# Design review: a minibinder against an sce7726 family protein

The target is an sce7726 family protein from Gammaproteobacteria, possibly a single domain of it. Its binding site spans several helices, a short strand and adjoining loops, with aromatic and aliphatic side chains set among charged ones.

Target sequence: MRTAKHDASVADLFDASLAELGQEFRCEYVYKAAIANRIVFGRHSPRTSSMSIELGVAGSIIDVAVFNGTSTAYEVKTEYDSHRRLNTQTPAYLRAFDSVYVVTHPDLARRYASLVDERVGILCLTDKGSLREVRKSVRDISRIETAVVFRMLRRQEYMDAVHKHFGPQPAMPNGRLHQHYEQLFCRLTSPQAHKVLVSTMRARTTDEDSVAFVSSLPQSLRVL

The starting design is a 63-residue minibinder that meets this site with two helices.

Starting sequence: SLEERLKDLKQYYLIILEDIIKVKNSKKISKDRRDFLIKLLVQEAKSAMRKIKKVKKEIKKQQ

Modelled complex:
Amino acid sequence: MRTAKHDASVADLFDASLAELGQEFRCEYVYKAAIANRIVFGRHSPRTSSMSIELGVAGSIIDVAVFNGTSTAYEVKTEYDSHRRLNTQTPAYLRAFDSVYVVTHPDLARRYASLVDERVGILCLTDKGSLREVRKSVRDISRIETAVVFRMLRRQEYMDAVHKHFGPQPAMPNGRLHQHYEQLFCRLTSPQAHKVLVSTMRARTTDEDSVAFVSSLPQSLRVL
Amino acid sequence: SLEERLKDLKQYYLIILEDIIKVKNSKKISKDRRDFLIKLLVQEAKSAMRKIKKVKKEIKKQQ
């Protein structure tokens, strides 16, 4: 029985699909579903929130980032994962995000709390599918580095941000463009750069991109 | 093995696509939640396809 029949909740729909996955994919998918269900739907509004997966920050890759009125990075560590890269990952995330959490299994929560910076929060996924907070993150916009934020932006995105804050810019050779815009962007305060990050990331995942993908499904299936 | 990983990734991809259809057609989920979930699942599908392509390339290197 792969699918719920009728009147299924969001959790029931995911549970039916997960019954067919291997354990590694089942665990990762469950954590992402829990973040959507418990954080975005339970604490915030899906209308005003966005969720990005595999987002690059300062040479590391965040498993899940949520953008709403602020920014939260979630690093998922299932019972099948190594903690080897956390010493690199969570410091990188703290340079661009207001809040950073490790999300893990209850049995591992105490271990991860001792492994990561005290400012990094710890959530665990209970057997009932809830996210329990073991340690609260320390929120801090002032630690956010404008250069790190700048390097997260695409060319049109950082051009738009600079034009909004500093006005139109003169034409210049392409080889000088990135450095010129970085120098101006880094004159922003940390709160200003953070606001640019949040608004930019909320704009990246549009309904139009999703509609285009869904419309192409028969073609996507032929690739398999 | 790489072949087993490829099989698992393809199944994962197909399940994500089925979940997109289930969410799109659901009358039990509000429009705002449905739109959010579809955006998330599309990101997941694109990620899975990138992994499939990477594993296929690795298999070719071993042949």
């Amino acid at each position: 029985m792969r699918t719920a029949k009728h009147d299924a909740s969001v959790a029931d729909l995911f549970d039916a699909s997960l019954a067919e996955l291997g354990q590694e994919f089942r665990c990762e998918y469950v954590y992402k579903a829990a973040i959507a269900n418990r954080i975005v739907f339970g604490r915030h509004s899906p209308r005003t929130s966005s969720m990005s997966i595999e987002l690059g920050v300062a040479g590391s890759i965040i498993d899940v980032a949520v953008f709403n009125g602020t920014s939260t990075a979630y690093e998922v560590k299932t019972e099948y994962d190594s903690h080897r890269r956390l010493n690199t990952q969570t410091p990188a995330y703290l340079r661009a995000f207001d809040s950073v959490y490790v999300v893990t299994h209850p049995d591992l929560a105490r271990r991860y709390a001792s492994l990561v910076d005290e400012r990094v929060g710890i959530l665990c996924l209970t057997d009932k599918g809830s996210l329990r907070e073991v340690r609260k993150s320390v929120r801090d916009i002032s630690r956010i580095e404008t250069a790190v934020v700048f390097r997260m932006l695409r060319r049109q995105e950082y051009m738009d941000a600079v034009h909004k804050h500093f006005g139109p810019q003169p034409a210049m050779p392409n080889g000088r463009l990135h450095q010129h815009y970085e120098q101006l962007f880094c004159r922003l305060t940390s709160p200003q750069a953070h606001k640019v990050l949040v608004s930019t990331m909320r704009a990246r995942t549009t309904d139009e991109d999703s509609v285009a993908f869904v419309s192409s499904l028969p073609q996507s299936l032929r690739v398999l | 093995s790489l072949e087993e990983r490829l099989k698992d990734l393809k199944q994962y991809y197909l399940i994500i696509l089925e979940d997109i259809i289930k969410v799109k057609n659901s009358k039990k989920i509000s429009k705002d939640r449905r739109d959010f979930l579809i955006k998330l699942l599309v990101q997941e599908a694109k990620s899975a396809m990138r992994k499939i392509k990477k594993v296929k390339k690795e298999i070719k290197k071993q042949q």

All structures and binding outcomes here are computed predictions, and none comes from an assay. Each round makes one or more substitutions in the best binder so far, called the reference.

## Round 1: p.Leu14Ala

With p.Leu14Ala, predicted binding is unchanged. Leu14, in the binder's first helix, only grazes target Leu221 and Leu224, and alanine makes no lasting contact. Binder Ile21 meanwhile gains contact with target Leu221. The leucine appears to contribute little, and the starting design remains the reference.

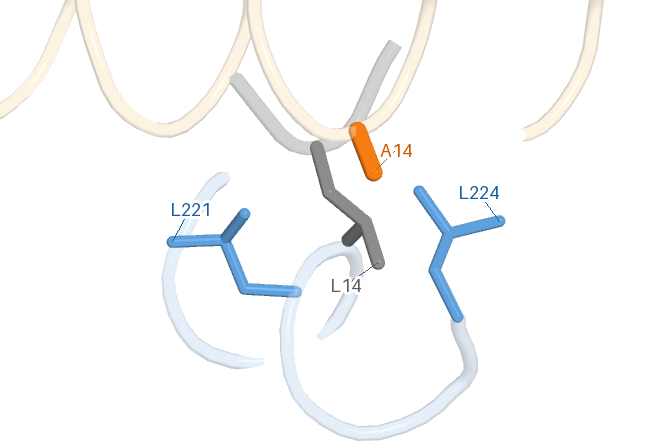
The p.Leu14Ala site, with the old side chain in gray, the new one in orange, and target Leu221 and Leu224 in blue. Dashes in these pictures mark polar contacts in a single prediction; some don't hold up in repeat predictions, and the text doesn't count them.

## Round 2: p.Glu18Asp

The substitution p.Glu18Asp leaves predicted binding about the same and is not kept. Neither acid holds a consistent target contact from this first-helix position, so shortening the side chain while preserving its charge plausibly matters little. Binder Phe36 loses contact with target Ser49 at no evident cost.

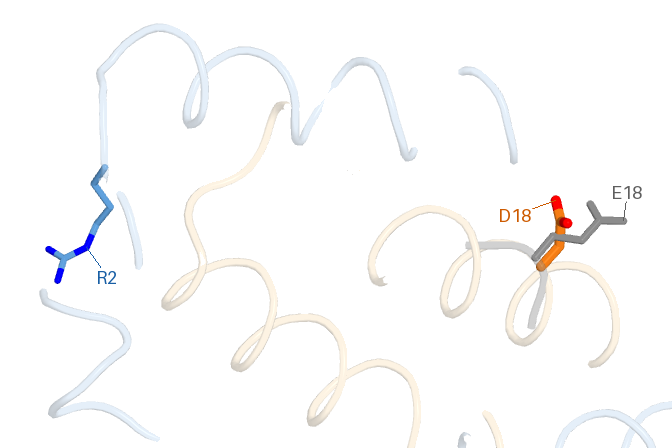
The p.Glu18Asp site, shown with target Arg2.

## Round 3: p.Ala45Gln

The p.Ala45Gln variant is far less likely to bind, by the model, and is dropped. Ala45, in the binder's second helix, rests its methyl group against target Phe213. With glutamine, the binder cannot be placed reliably. A long polar side chain probably fits poorly where the helix lies so close to an aromatic ring.

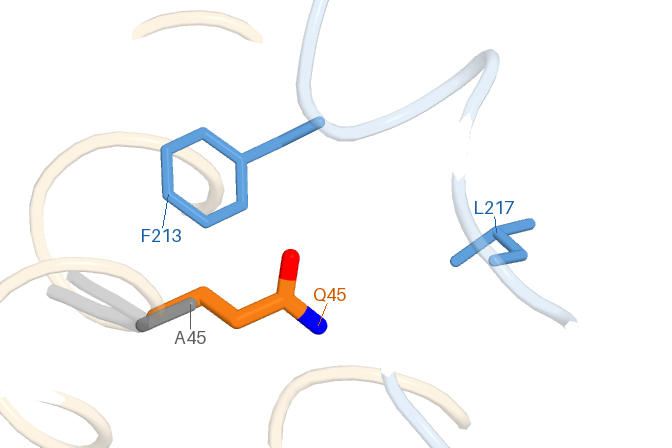
The p.Ala45Gln site, with target Phe213 and Leu217.

## Round 4: p.Lys24Tyr + p.Gln43Leu + p.Glu44His

Together, p.Lys24Tyr + p.Gln43Leu + p.Glu44His are predicted to impair binding severely, so the reference stands. In the reference, binder Lys24 lies against target Val214. On the second helix, Gln43 hydrogen-bonds to the backbone of target Met51 and Ile53, while Glu44 touches target Ile53 and forms a salt bridge with target Lys32.

The variant has no dependable bound arrangement. Leucine cannot supply the amide's hydrogen bonds, and histidine lacks the negative charge. Either loss could matter, but no substitution is tested separately.

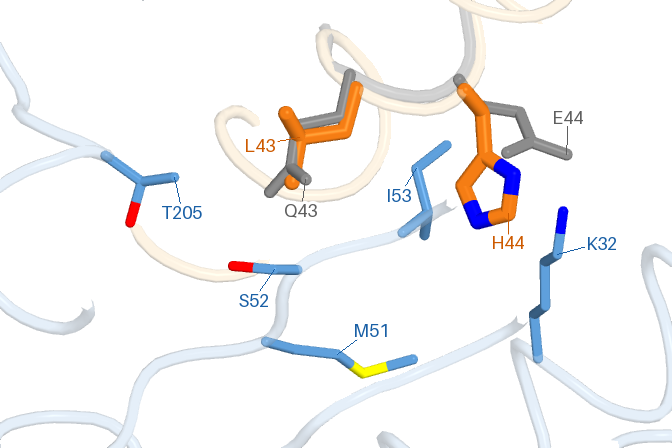
The p.Gln43Leu + p.Glu44His substitutions laid onto the reference pose, with target Lys32, Met51, Ser52, Ile53 and Thr205.

## Round 5: p.Val42Ala

Predicted binding is essentially unaffected by p.Val42Ala, which is not carried forward. Binder Val42 sits against target Ser210 and Phe213, whereas alanine only brushes these and target Val214. Elsewhere, binder Ile29 and Phe36 lose contact with target Val10 and Ser49, respectively, and binder Asp35 no longer sits near the like charge of target Asp207. These changes may offset one another, or the valine's bulk may simply be dispensable.

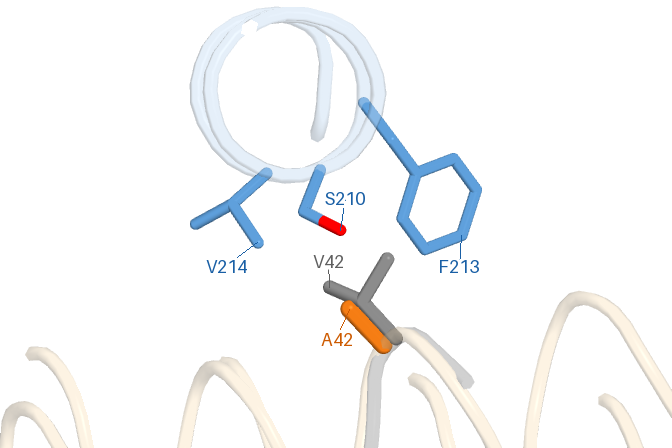
The p.Val42Ala site, with target Ser210, Phe213 and Val214.

## Round 6: p.Tyr12Gly + p.Lys39Arg + p.Glu44Arg

The variant p.Tyr12Gly + p.Lys39Arg + p.Glu44Arg is expected to be a much weaker binder and is set aside. In the reference, binder Tyr12 nestles among target Leu21, Phe25 and Tyr29. Binder Lys39 touches target Thr205 and pairs with target Asp207, while binder Glu44 pairs with target Lys32.

No reliable complex emerges for the variant. Glycine removes the aromatic packing and tends to destabilize helices, and Arg44 would bring a positive charge toward the target's lysine. Arg39 preserves charge and seems the mildest change, though the individual effects are unresolved.

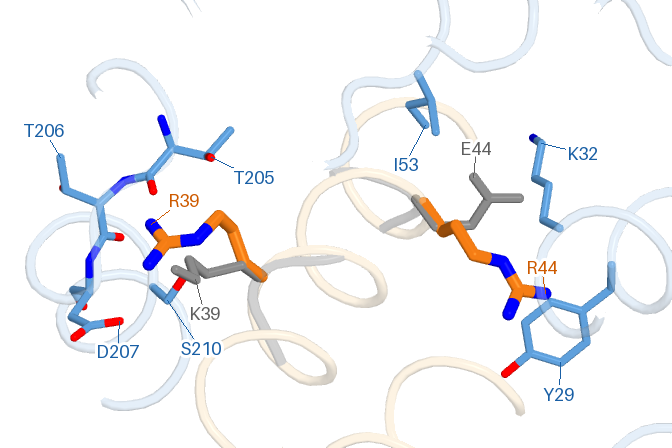
The p.Lys39Arg + p.Glu44Arg substitutions laid onto the reference pose, with target residues including Lys32, Ile53, Thr205 and Asp207.

## Round 7: p.Arg33Pro

Predicted binding is greatly reduced by p.Arg33Pro, and arginine stays. Arg33, early in the binder's second helix, leans on target Phe41; with proline, the binder's placement becomes uncertain. Proline lacks both the long side chain and a backbone hydrogen-bond donor, so lost packing, a distorted helix or both may be responsible.

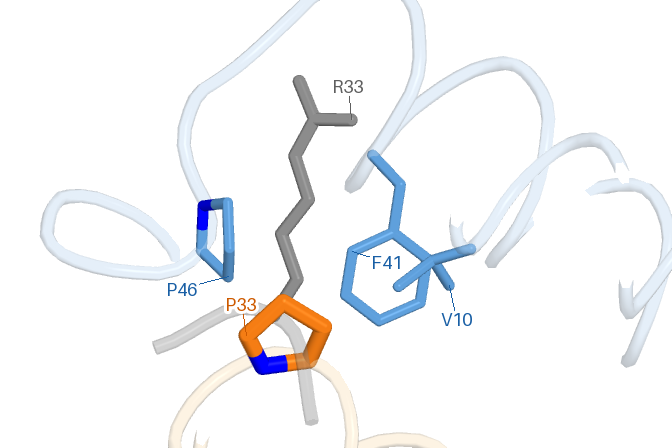
The p.Arg33Pro site, with target Val10, Phe41 and Pro46.

## Round 8: p.Ile52Val

By the model, p.Ile52Val is about as likely to bind as the reference, which is retained. Ile52, late in the binder's second helix, makes only glancing contact with target Leu224, and the shorter valine has no persistent partner. Binder Phe36 again loses target Ser49. Position 52 appears peripheral to the interface.

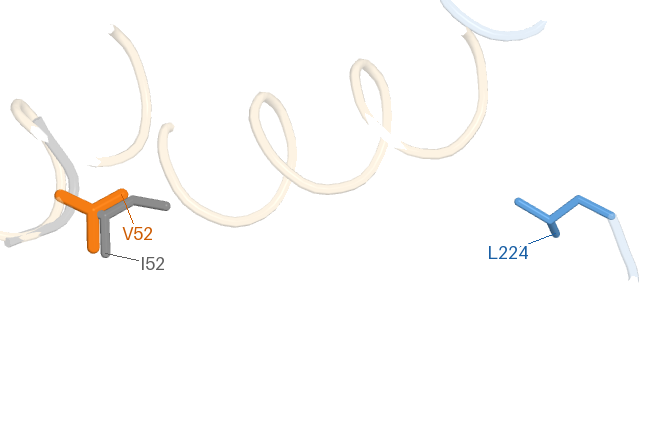
The p.Ile52Val site, with target Leu224.

## Round 9: p.Arg5Lys + p.Gln11Asn + p.Leu41Met

Combining p.Arg5Lys + p.Gln11Asn + p.Leu41Met leaves predicted binding unchanged, and none is kept. Binder Lys5 gives up arginine's faint contact with target Glu24 and Phe25. Binder Asn11 loses glutamine's hydrogen bond to the backbone of target Glu20. At binder position 41, methionine meets target Phe14 where leucine meets target Tyr29, and binder Ile29 leaves target Val10. These conservative changes may be individually minor or may cancel out.

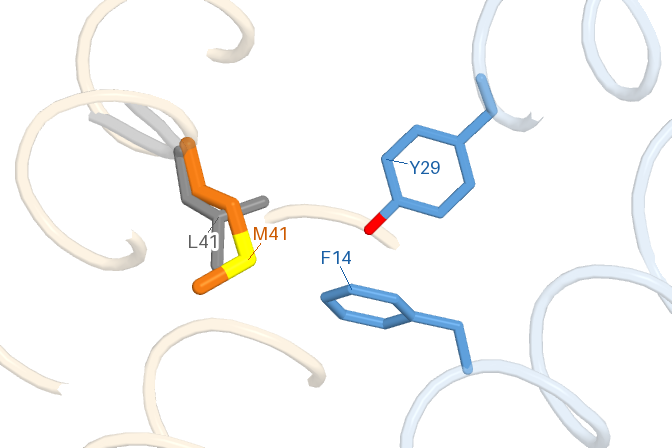
The p.Leu41Met site, with target Phe14 and Tyr29.

## Round 10: p.Ile15Phe

With p.Ile15Phe, predicted binding is improved, and the variant becomes the reference. Ile15, in the binder's first helix, contacts target Ser17, Glu20 and Leu21. Phenylalanine keeps the serine and leucine contacts and exchanges the glutamate for target Leu18 and Tyr29.

The larger ring probably covers this mostly hydrophobic patch more fully. The gain comes despite losing the hydrogen bond from binder Asp19 to target Ser17, along with the contacts of binder Ile29 and Phe36 with target Val10 and Ser49.

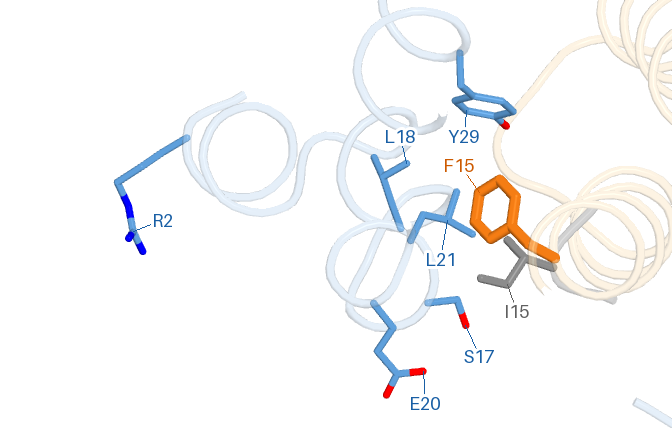
The p.Ile15Phe site, with target residues including Ser17, Leu18, Glu20, Leu21 and Tyr29.

## Round 11: p.Glu44Phe

The substitution p.Glu44Phe is predicted to improve binding and joins Phe15 in the reference. Phenylalanine gives up the salt bridge to target Lys32, but still lies against that residue and target Ile53, and also reaches target Tyr29. Binder Phe15 gains contact with target Phe14.

Nonpolar packing seems more valuable here than the charge pair, and a lysine's hydrocarbon stem can support an aromatic ring. This also suggests that losing the salt bridge does not by itself explain rounds 4 and 6.

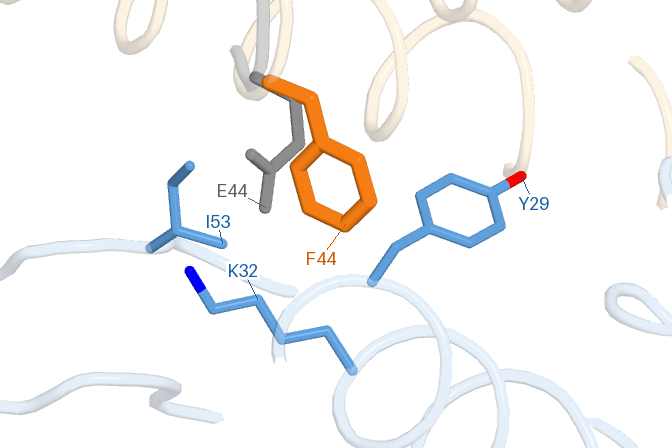
The p.Glu44Phe site, with target Tyr29, Lys32 and Ile53.

## Round 12: p.Asp19Asn + p.Asp35Lys + p.Leu41Tyr

The variant p.Asp19Asn + p.Asp35Lys + p.Leu41Tyr is expected to be a stronger binder, and all three substitutions enter the reference. At binder position 19, aspartate's contact with target Phe14 gives way to an asparagine hydrogen bond with target Tyr29. Binder Leu41 by now only skims those two rings, whereas Tyr41 both presses against target Tyr29 and hydrogen-bonds to it.

At binder position 35, lysine replaces a likely repulsion from target Asp207 with a salt bridge. Binder Lys10 also gains contact with target Leu224. Each change is chemically plausible, but the credit belongs to the set.

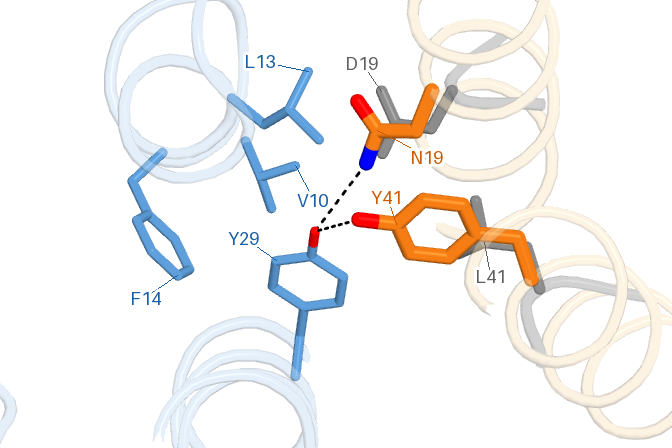
The p.Asp19Asn + p.Leu41Tyr sites, with target Val10, Leu13, Phe14 and Tyr29.

## Round 13: p.Leu40Tyr

Predicted binding is sharply reduced by p.Leu40Tyr, so leucine is retained. Both side chains contact target Met51 from the binder's second helix. Elsewhere, binder Arg5 loses its salt bridge to target Glu24, and binder Asp32 loses its packing against target Arg47. The bulkier, more polar tyrosine may shift the binder, although the contacts alone do not explain so large a drop.

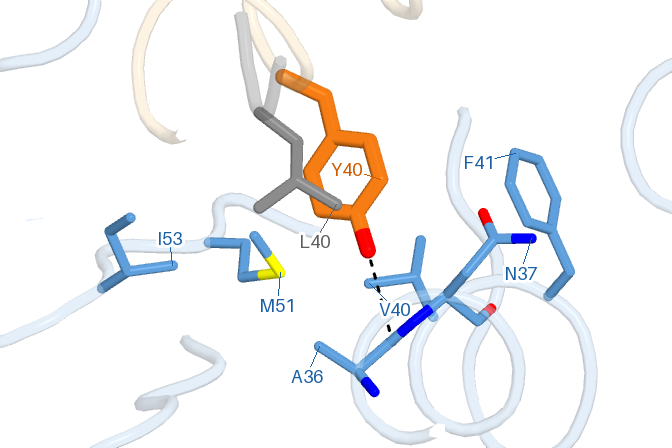
The p.Leu40Tyr site, with target residues including Ala36, Val40, Phe41, Met51 and Ile53.

## Round 14: p.Tyr12Phe

The p.Tyr12Phe variant is less likely to bind, by the model, and is not adopted. Either ring rests against target Leu21 and Phe25, so local contacts do not show why the hydroxyl matters. Binder Lys10, Tyr13 and Leu14 all lose contact with target Leu224 while binder Ile21 gains it, which suggests that the first helix sits differently against the target.

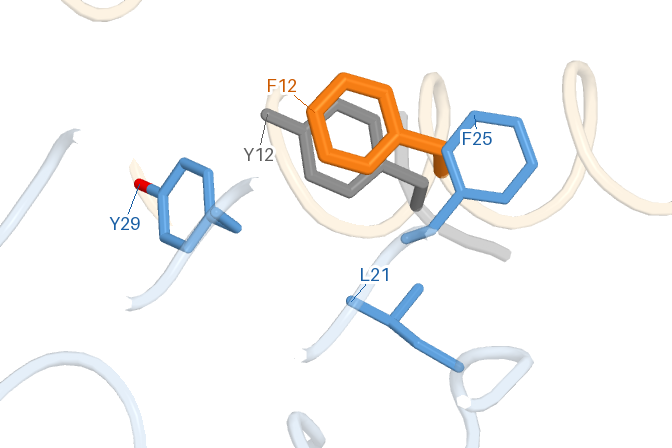
The p.Tyr12Phe site, with target Leu21, Phe25 and Tyr29.

## Round 15: p.Asn19Leu

After p.Asn19Leu, predicted binding is unchanged, and the reference keeps asparagine. Leucine trades the hydrogen bond to target Tyr29 for packing against target Phe14 and Tyr29. Binder Ile21 gains contact with target Leu217, while binder Lys35 loses its packing against target Asp207. Nonpolar contact can apparently stand in for the hydrogen bond at position 19.

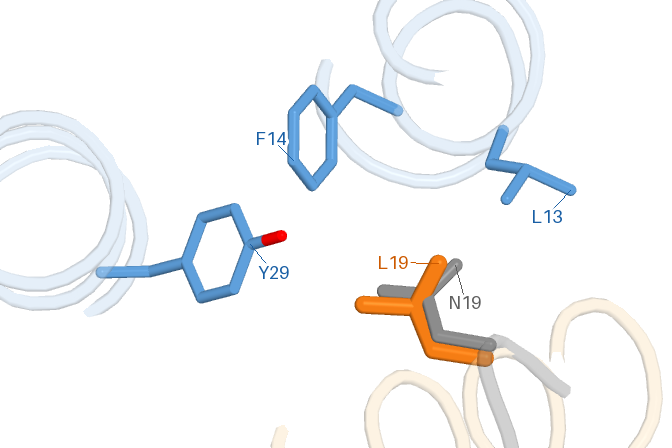
The p.Asn19Leu site, with target Leu13, Phe14 and Tyr29.

## Round 16: p.Phe15Ile + p.Tyr41Leu + p.Phe44Tyr

Together, p.Phe15Ile + p.Tyr41Leu + p.Phe44Tyr are predicted to impair binding greatly, and the reference stands. All three reference rings touch target Tyr29, with binder Tyr41 also hydrogen-bonding to it. The variant finds no convincing position on the target.

Restoring the starting residues at 15 and 41 probably dismantles this aromatic cluster. The added hydroxyl at 44 may also fit poorly beside target Lys32 and Ile53, but its effect is not isolated.

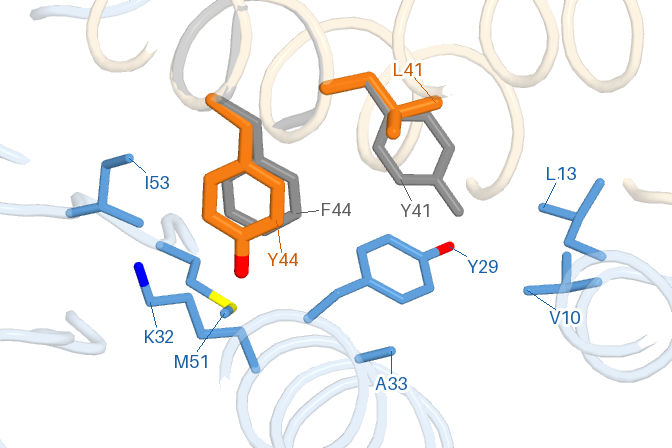
The p.Tyr41Leu + p.Phe44Tyr substitutions laid onto the reference pose, with target residues including Tyr29, Lys32, Met51 and Ile53.

## The final design

The best design is the reference from round 12, carrying p.Ile15Phe + p.Asp19Asn + p.Asp35Lys + p.Leu41Tyr + p.Glu44Phe. It is expected to be a far stronger binder than the starting design, and its interface is modelled with confidence.

Final sequence: SLEERLKDLKQYYLFILENIIKVKNSKKISKDRRKFLIKLYVQFAKSAMRKIKKVKKEIKKQQ

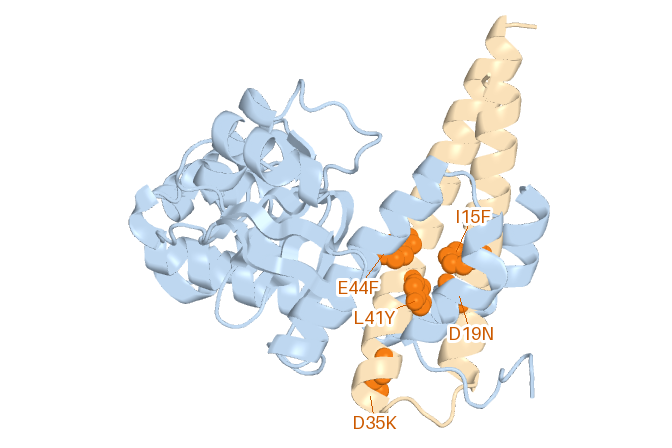
The final complex, with the target in pale blue, the binder in pale orange and side chains that differ from the start as orange spheres.

## What this target wants from a binder

The predictions favor aromatic packing around target Tyr29 from both binder helices. Binder Phe15 and Phe44 each have support from a single substitution. Tyr41, Asn19 and Lys35 are favored as a group, with the lysine facing target Asp207, and position 19 accepts leucine about equally well.

Around this cluster, the favored binder keeps tyrosine at 12 against target Leu21 and Phe25, leucine at 40 against target Met51, and a small alanine at 45 against target Phe213. It also retains hydrophobic Leu17 and Phe36, the Gln43 hydrogen bonds to the target strand, and salt bridges to target Glu24, Arg47 and Glu54, though none of these is tested alone. Binder positions 14, 18, 42 and 52 tolerate smaller side chains in the starting design, without predicted gain.

The predictions disfavor glutamine at binder position 45, tyrosine at 40, proline at 33 and removal of the Tyr12 hydroxyl, as well as combined changes that strip aromatic rings from around target Tyr29.